User: How can a nanobody grip a surface where hydrophobic side chains lie among charged ones? The target is the head decoration protein from Azospirillum.

Target sequence: MTPASFSSQTSQPLPSLIAGDFPRVTRLVTIASGAGVLPAGAVLGRIAAGGKFTLSAAASSDGSEAVRAVLAEPVDASLSDVVAVVYLSGEFNAGELTFGAGHSAASAADALRDLSIFL

Starting nanobody: QLQLVESGGGLVQAGGSMRLSCAASGTISDLVVGWHRQAPGKQRELVAKILYDHGRYDDSVKGRFTISRDNTKNTVYLQMNSLKVEDTAVYYCAALDLYNDGYRYWGQGTQVTVSS

The predicted pose of the binder on its target:
């Protein structure tokens, strides 16, 4: 559900997560307990066993090292699983993304583009 | 399993136009469909993608190529204008299912040859 918004304040744009109008396909996913506090714009990977999501760190070996989605809303998954909305596609401002250790906008751009996530 | 069949390729004069079609064996309305190309001796590269009614283009083809879709025919088109010799390649249709872990289907390709 997208909130109805009057916010056509595009005449003086501030940096925002959304950079363009390529469609944002969304899905509810489970953010794994132990992922900590994550902001909107966190770049997530999927843990192969069980299919939960966490911040994508390049040195991981559980499948989440591969970038897969962008977190659409802030979560606190420090002590429990949290169900949250992610973007599976779209155009995003790279400066508003949060990358896990070992990833950056430059290093992840090609993998994200293959998923139709454009920076 | 979804099958993709490209058509419309052939020989065209530089500066000319050509329209490629990608016919799908099933519903593509919720898939990201795109065109890739591979020139001799080069790596395959993305040309354009479309999701719903929104297309996105590689910089090398912006303003010259247009991607579109007709969901009633399960078909995606690539209109190529102002063709250049460097556009010569095998053009492949690909479909990406974002809801199925990004599973990707490929066509067999159609040759486009641009002569000077």
């Amino acid at each position: 559900m997208t909130p109805a918004s009057f916010s056509s304040q595009t005449s003086q744009p501030l940096p925002s997560l959304i950079a363009g109008d390529f469609p944002r396909v969304t899905r509810l996913v489970t953010i794994a307990s132990g992922a900590g506090v994550l902001p909107a714009g966190a770049v997530l990977g999927r843990i192969a066993a069980g299919g939960k999501f966490t911040l994508s760190a390049a040195a991981s070996s559980d499948g989440s090292e591969a970038v897969r989605a962008v977190l659409a809303e802030p979560v606190d998954a420090s002590l429990s699983d949290v169900v949250a909305v992610v973007y599976l596609s779209g155009e995003f401002n790279a400066g508003e993304l949060t990358f896990g250790a070992g990833h950056s906008a430059a290093s992840a751009a090609d993998a994200l583009r293959d998923l139709s996530i454009f920076l | 399993q979804l099958q993709l069949v490209e058509s419309g390729g052939g020989l065209v004069q530089a500066g000319g136009s050509m329209r490629l079609s990608c016919a799908a064996s099933g519903t593509i309305s919720d898939l990201v469909v795109g065109w890739h190309r591979q020139a001799p001796g080069k790596q395959r590269e993305l040309v354009a993608k479309i999701l719903y009614d929104h297309g996105r283009y590689d910089d090398s083809v912006k303003g010259r190529f247009t991607i579109s879709r007709d969901n009633t025919k399960n078909t995606v088109y690539l209109q190529m204008n102002s063709l250049k010799v460097e556009d010569t390649a095998v053009y492949y249709c690909a479909a990406l299912d974002l809801y199925n872990d990004g599973y990707r289907y490929w066509g067999q390709g159609t040759q486009v040859t641009v002569s000077s």

Model: It has to cover nonpolar groups, such as the target's Phe22, Val25 and Leu115, without burying nearby charges, such as Arg68, Glu91 and Asp114, unpaired. All structures and outcomes here are computed, with each verdict coming from a predicted interface rather than an assay.

User: What does Tyr99Ala + Asp101Asn do in the binder's CDR3?

Model: This candidate scores far below the start, which remains the working design. Binder Tyr99 originally lies against target Val25 and Arg27, and binder Asp101 forms a salt bridge with target Arg68. The variant has no reliable predicted placement. Losing the ring, the charge or both could be responsible.

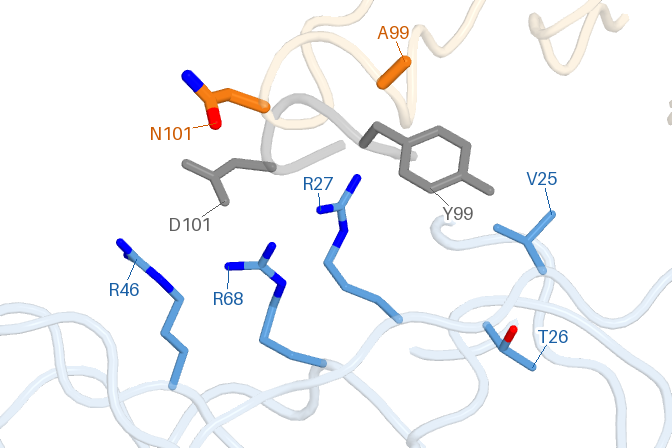
Tyr99Ala + Asp101Asn on the earlier pose near target Val25, Arg27 and Arg68, with old side chains gray, new ones orange and target residues blue. Here and below, any dashes link polar atoms that lie close in one sampled model; the text follows the consensus of the predictions, so the two can differ.

User: And Arg56Val + Asp101Glu?

Model: It also scores far below the working design. In CDR2, Arg56 rests on target Phe22 and Phe118 and pairs with target Glu91. Valine is shorter and uncharged, while glutamate extends the acid that meets target Arg68. With no dependable model of the complex, neither replacement can be singled out.

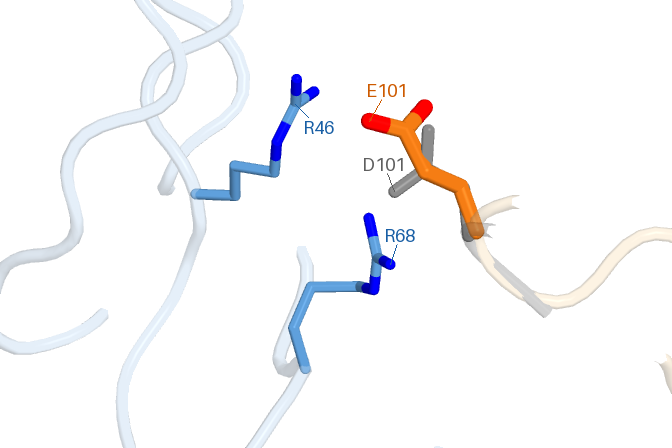
Asp101Glu on the earlier pose, beside target Arg46 and Arg68.

User: How does Gly55Thr + Tyr99Glu fare?

Model: The pair scores below the working design. Binder position 55 makes no lasting target contact either way. Glutamate at 99 only grazes target Val25, Thr26 and Arg27, so lost packing or the added charge may matter, although replacing glycine could also strain CDR2.

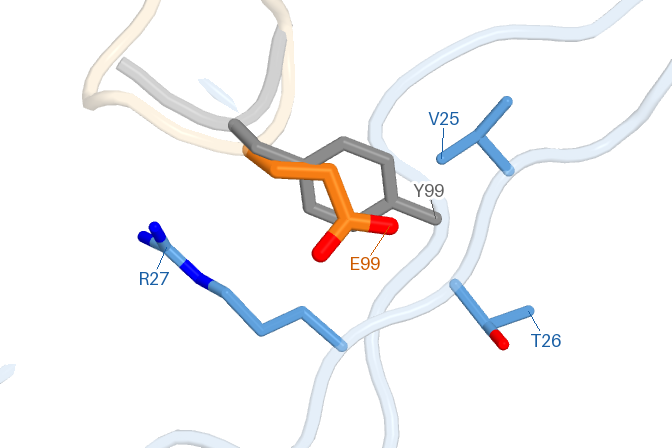
Tyr99Glu beside target Val25, Thr26 and Arg27.

User: What about Leu51Ile in CDR2?

Model: That scores far below the working design. Binder Leu51 sits against target Phe22 and Pro23, and the isoleucine variant cannot be placed with confidence. The two side chains match in size and are similarly hydrophobic, which suggests that shape matters: isoleucine branches closer to the backbone.

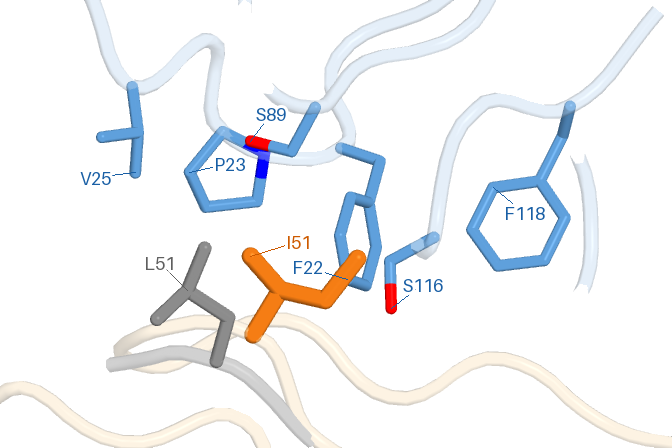
Leu51Ile on the earlier pose, near target Phe22, Pro23 and Phe118.

User: What happens with Tyr99Gln + Tyr103Lys?

Model: This candidate scores above the start and becomes the working design. Binder Gln99 merely brushes target Val25, Thr26, Arg27 and Leu88, and position 103 of CDR3 has no persistent contact before or after. Elsewhere, binder Arg56 adds packing against target Glu91. These contacts do not clearly explain the gain, but a ring at 99 is evidently dispensable.

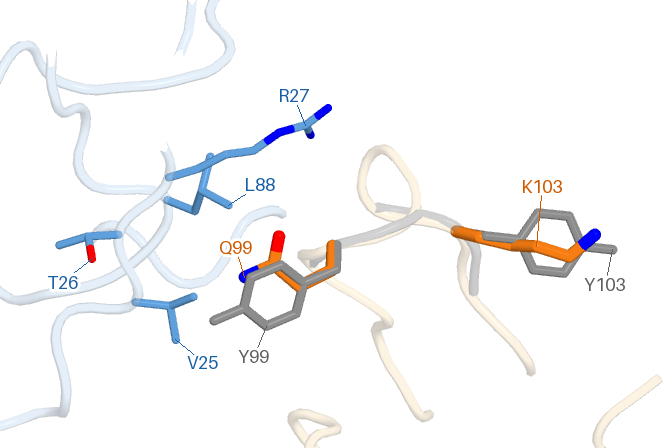
Tyr99Gln + Tyr103Lys with target Val25, Thr26, Arg27 and Leu88.

User: And Gly102Trp in the same loop?

Model: It scores far above the working design and is carried forward. Glycine has no steady contact here, whereas tryptophan lies against target Arg68 and Leu115. A broad aromatic ring suits both leucine's hydrocarbon and arginine's flat face, so covering this surface probably accounts for the gain.

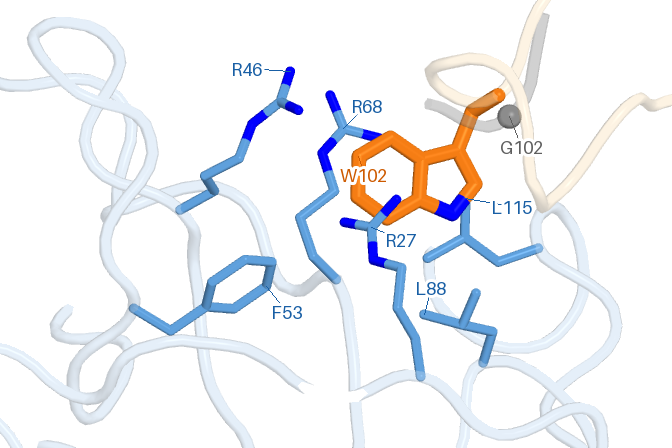
Gly102Trp among target Arg46, Phe53, Arg68 and Leu115.

User: What does Val32Arg do in CDR1?

Model: The result is far below the working design. Valine nestles against target Ser116; arginine hydrogen-bonds to that serine and to the backbone of target Asp114. However, binder Lys49 loses its bonds to those same partners, and framework Leu46 leaves target Arg113. Despite new contacts with target Phe118 and Asp21, the long side chain seems to displace a better arrangement.

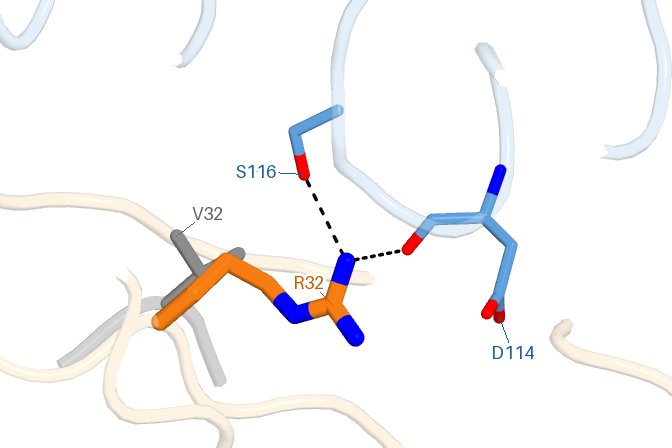
Val32Arg beside target Asp114 and Ser116.

User: How about Leu51Tyr + Arg104Asn?

Model: This pair scores far below the working design. Binder position 51 loses target Phe22 and Pro23, and position 104 in CDR3 loses its salt bridge and backbone hydrogen bond to target Asp114. Binder Val32, Tyr52 and Leu98 also give up contacts, suggesting a wider shift that either replacement could cause.

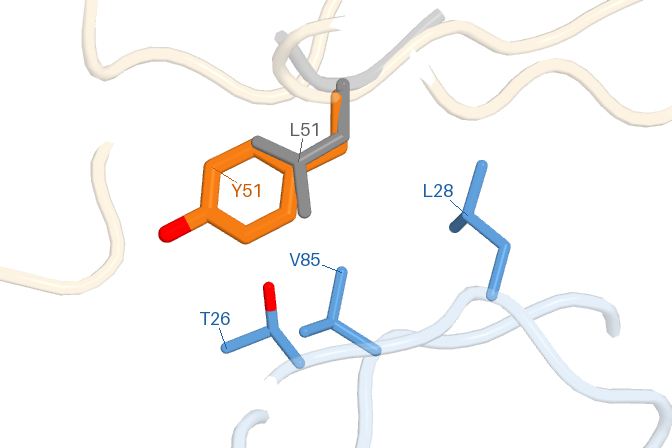
Leu51Tyr with the old binder laid onto the new pose, near target Thr26, Leu28 and Val85.

User: What comes of Arg56Leu?

Model: It scores about level with the working design, which keeps arginine. Leucine gives up the salt bridge but still touches target Phe22, Glu91 and Phe118. Binder Lys49 gains contact with target Phe118, and the backbone of binder Leu98 bonds to target Arg27. Packing at 56 may therefore matter more than charge.

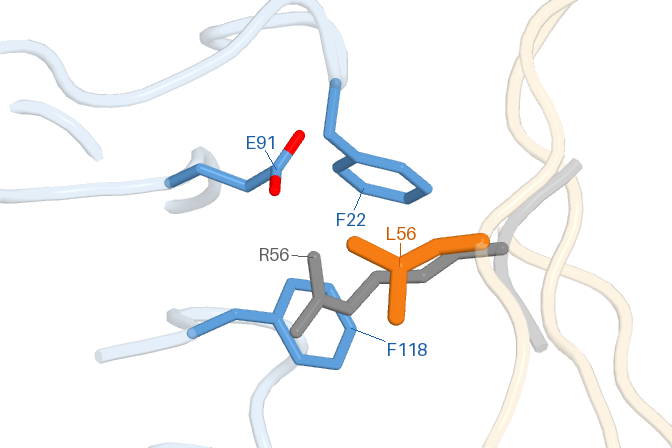
Arg56Leu with target Phe22, Glu91 and Phe118.

User: And His54Leu + Arg56Val?

Model: Together they score far below the working design, with no trustworthy placement. Binder His54 normally meets target Asp21 and Pro23, and leucine may be a poor neighbour for that acid. Valine may be too short to reach the target's phenylalanines. The pair cannot separate these explanations.

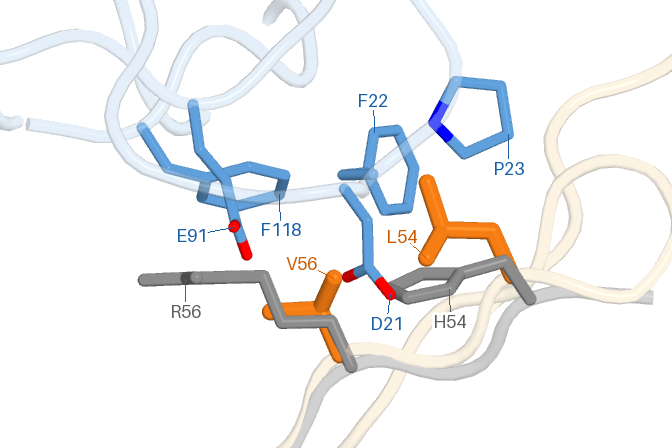
His54Leu + Arg56Val on the earlier pose, near target Asp21, Phe22, Pro23 and Phe118.

User: What is the effect of Asp58Gly?

Model: The candidate roughly ties with the working design and is not kept. Neither residue at this CDR2 position holds a steady target contact, which fits the lack of change.

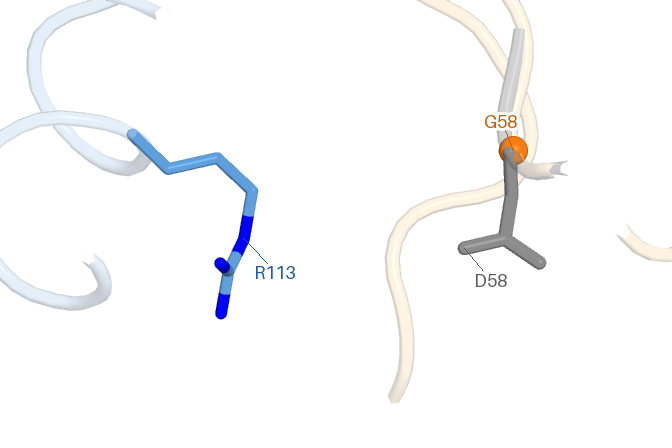
Asp58Gly near target Arg113.

User: How does Leu51Pro + Trp102Gln do?

Model: It scores far below the working design, and its position on the target is uncertain. It removes both the leucine against target Phe22 and Pro23 and the ring against target Arg68 and Leu115. The single replacements at these positions suggest that both losses matter, and proline may also distort CDR2.

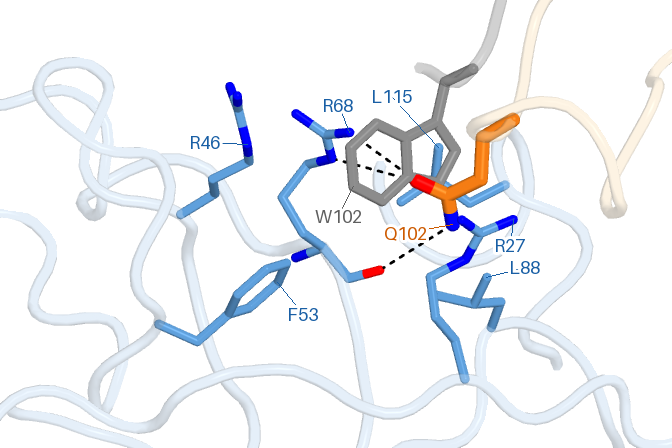
Trp102Gln among target Arg46, Arg68 and Leu115.

User: What about Arg56Pro + Arg104Ser?

Model: That candidate lands far below the working design, without a reliable complex. Proline restricts the backbone where binder Arg56 reaches target Phe22, Glu91 and Phe118, and serine cannot form the salt bridge to target Asp114. Either could contribute.

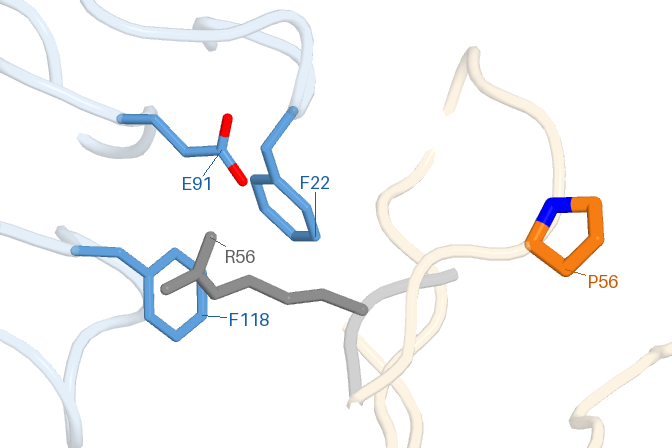
Arg56Pro on the earlier pose, beside target Phe22, Glu91 and Phe118.

User: And Leu98Lys in CDR3?

Model: Lysine scores far below the working design. Leucine covers target Val25 and Leu88. Lysine keeps the Leu88 contact and makes hydrogen bonds to target Arg27 and the backbones of target Leu88 and Leu115, but loses Val25. The new bonds probably cannot repay the cost of putting a charge in a hydrophobic patch.

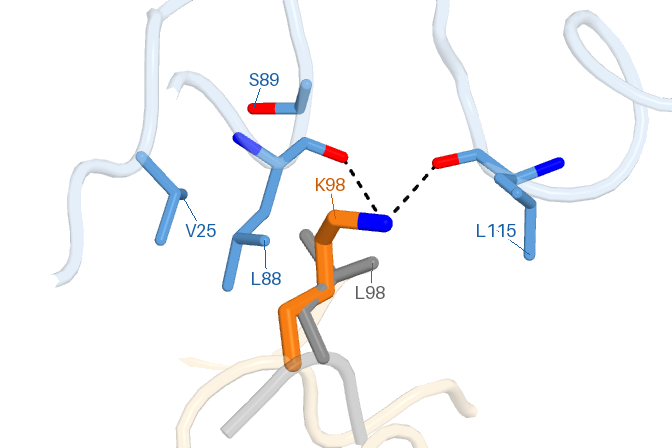
Leu98Lys among target Val25, Leu88, Ser89 and Leu115.

User: What does Leu51Lys + His54Ala give?

Model: It scores far below the working design and yields no convincing placement. The original pair covers the target loop from Asp21 to Pro23. Adding a charge beside that loop's nonpolar rings and removing histidine's bulk are both plausible causes.

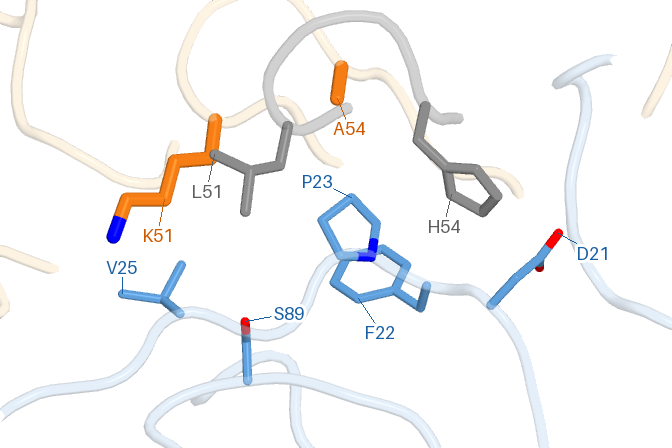
Leu51Lys + His54Ala near target Asp21, Phe22 and Pro23.

User: How about Asp101Trp + Trp102Val?

Model: This scores far below the working design, in which binder Asp101 now pairs with target Arg46. The new Trp101 touches target Arg27, Val29, Phe53 and Leu88, and the backbone of binder Gln99 bonds to target Arg27. Yet the salt bridge is gone, and binder Val102 keeps target Leu115 but not Arg68. A neighbouring ring apparently cannot make up for those losses.

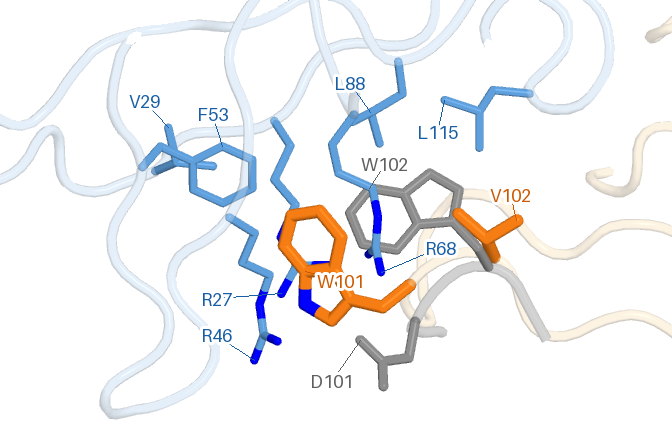
Asp101Trp + Trp102Val among target Arg27, Arg46, Phe53, Arg68 and Leu115.

User: What happens with Arg56Ile + Gln99Leu?

Model: The candidate scores above the working design and replaces it. Binder Ile56 retains contact with target Phe22, Glu91 and Phe118 without the salt bridge. Binder Leu99 lies against target Val25 and Arg27, where glutamine in the working design reaches only Val25. Binder His54 also gains a hydrogen bond to the backbone of target Phe22. Better nonpolar fit is a reasonable inference, though neither replacement is isolated.

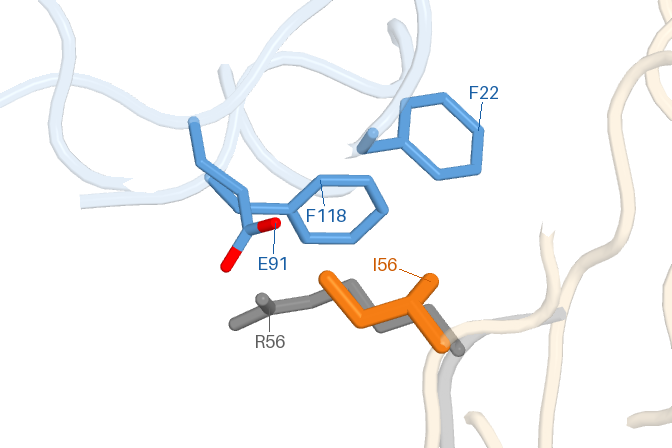
Arg56Ile with target Phe22, Glu91 and Phe118.

User: Which design is best overall?

Model: The one carrying Arg56Ile + Tyr99Leu + Gly102Trp + Tyr103Lys. It scores far above the start, and its interface is predicted with confidence.

Final sequence: QLQLVESGGGLVQAGGSMRLSCAASGTISDLVVGWHRQAPGKQRELVAKILYDHGIYDDSVKGRFTISRDNTKNTVYLQMNSLKVEDTAVYYCAALDLLNDWKRYWGQGTQVTVSS

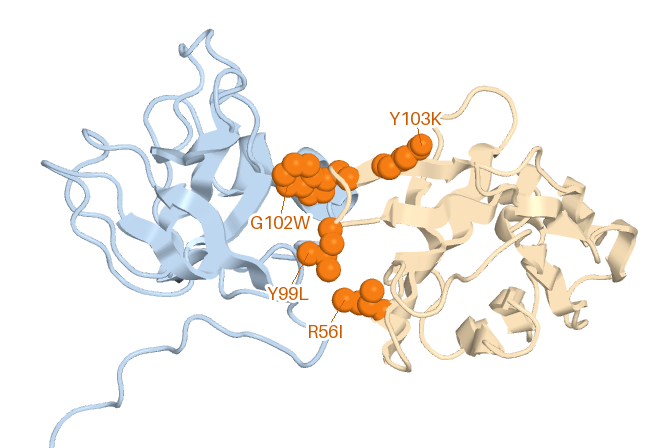
The final complex, with the target pale blue, the binder pale orange and side chains that differ from the start as orange spheres.

User: So what does this target want from a binder?

Model: The predictions favor well-fitted nonpolar side chains bordered by polar contacts. In CDR3, the clearest gain is Trp102, which ends up against target Arg46, Arg68 and Leu115. Binder Leu98 covers target Val25 and Leu88, with leucine also fitting the more tolerant position 99. In CDR2, they favor leucine specifically at 51, alongside Tyr52 and His54 on the target loop around Pro23. Binder position 56 accepts isoleucine, leucine or arginine against target Phe22 and Phe118.

Around these, the best model keeps a small binder Val32 and lets binder Lys49 bond to target Ser116 and the backbones of target Arg113 and Asp114. Binder Asp101 pairs with target Arg46 and binder Arg104 with target Asp114, though neither is changed alone. Binder Asp58 also pairs with target Arg113, but appears dispensable in an earlier design.

The predictions argue against a charge at binder position 98, a long arginine at 32, reshaping 51 or giving up the ring at 102. Extra hydrogen bonds are not expected to strengthen binding here when they cost existing packing or displace other bonds.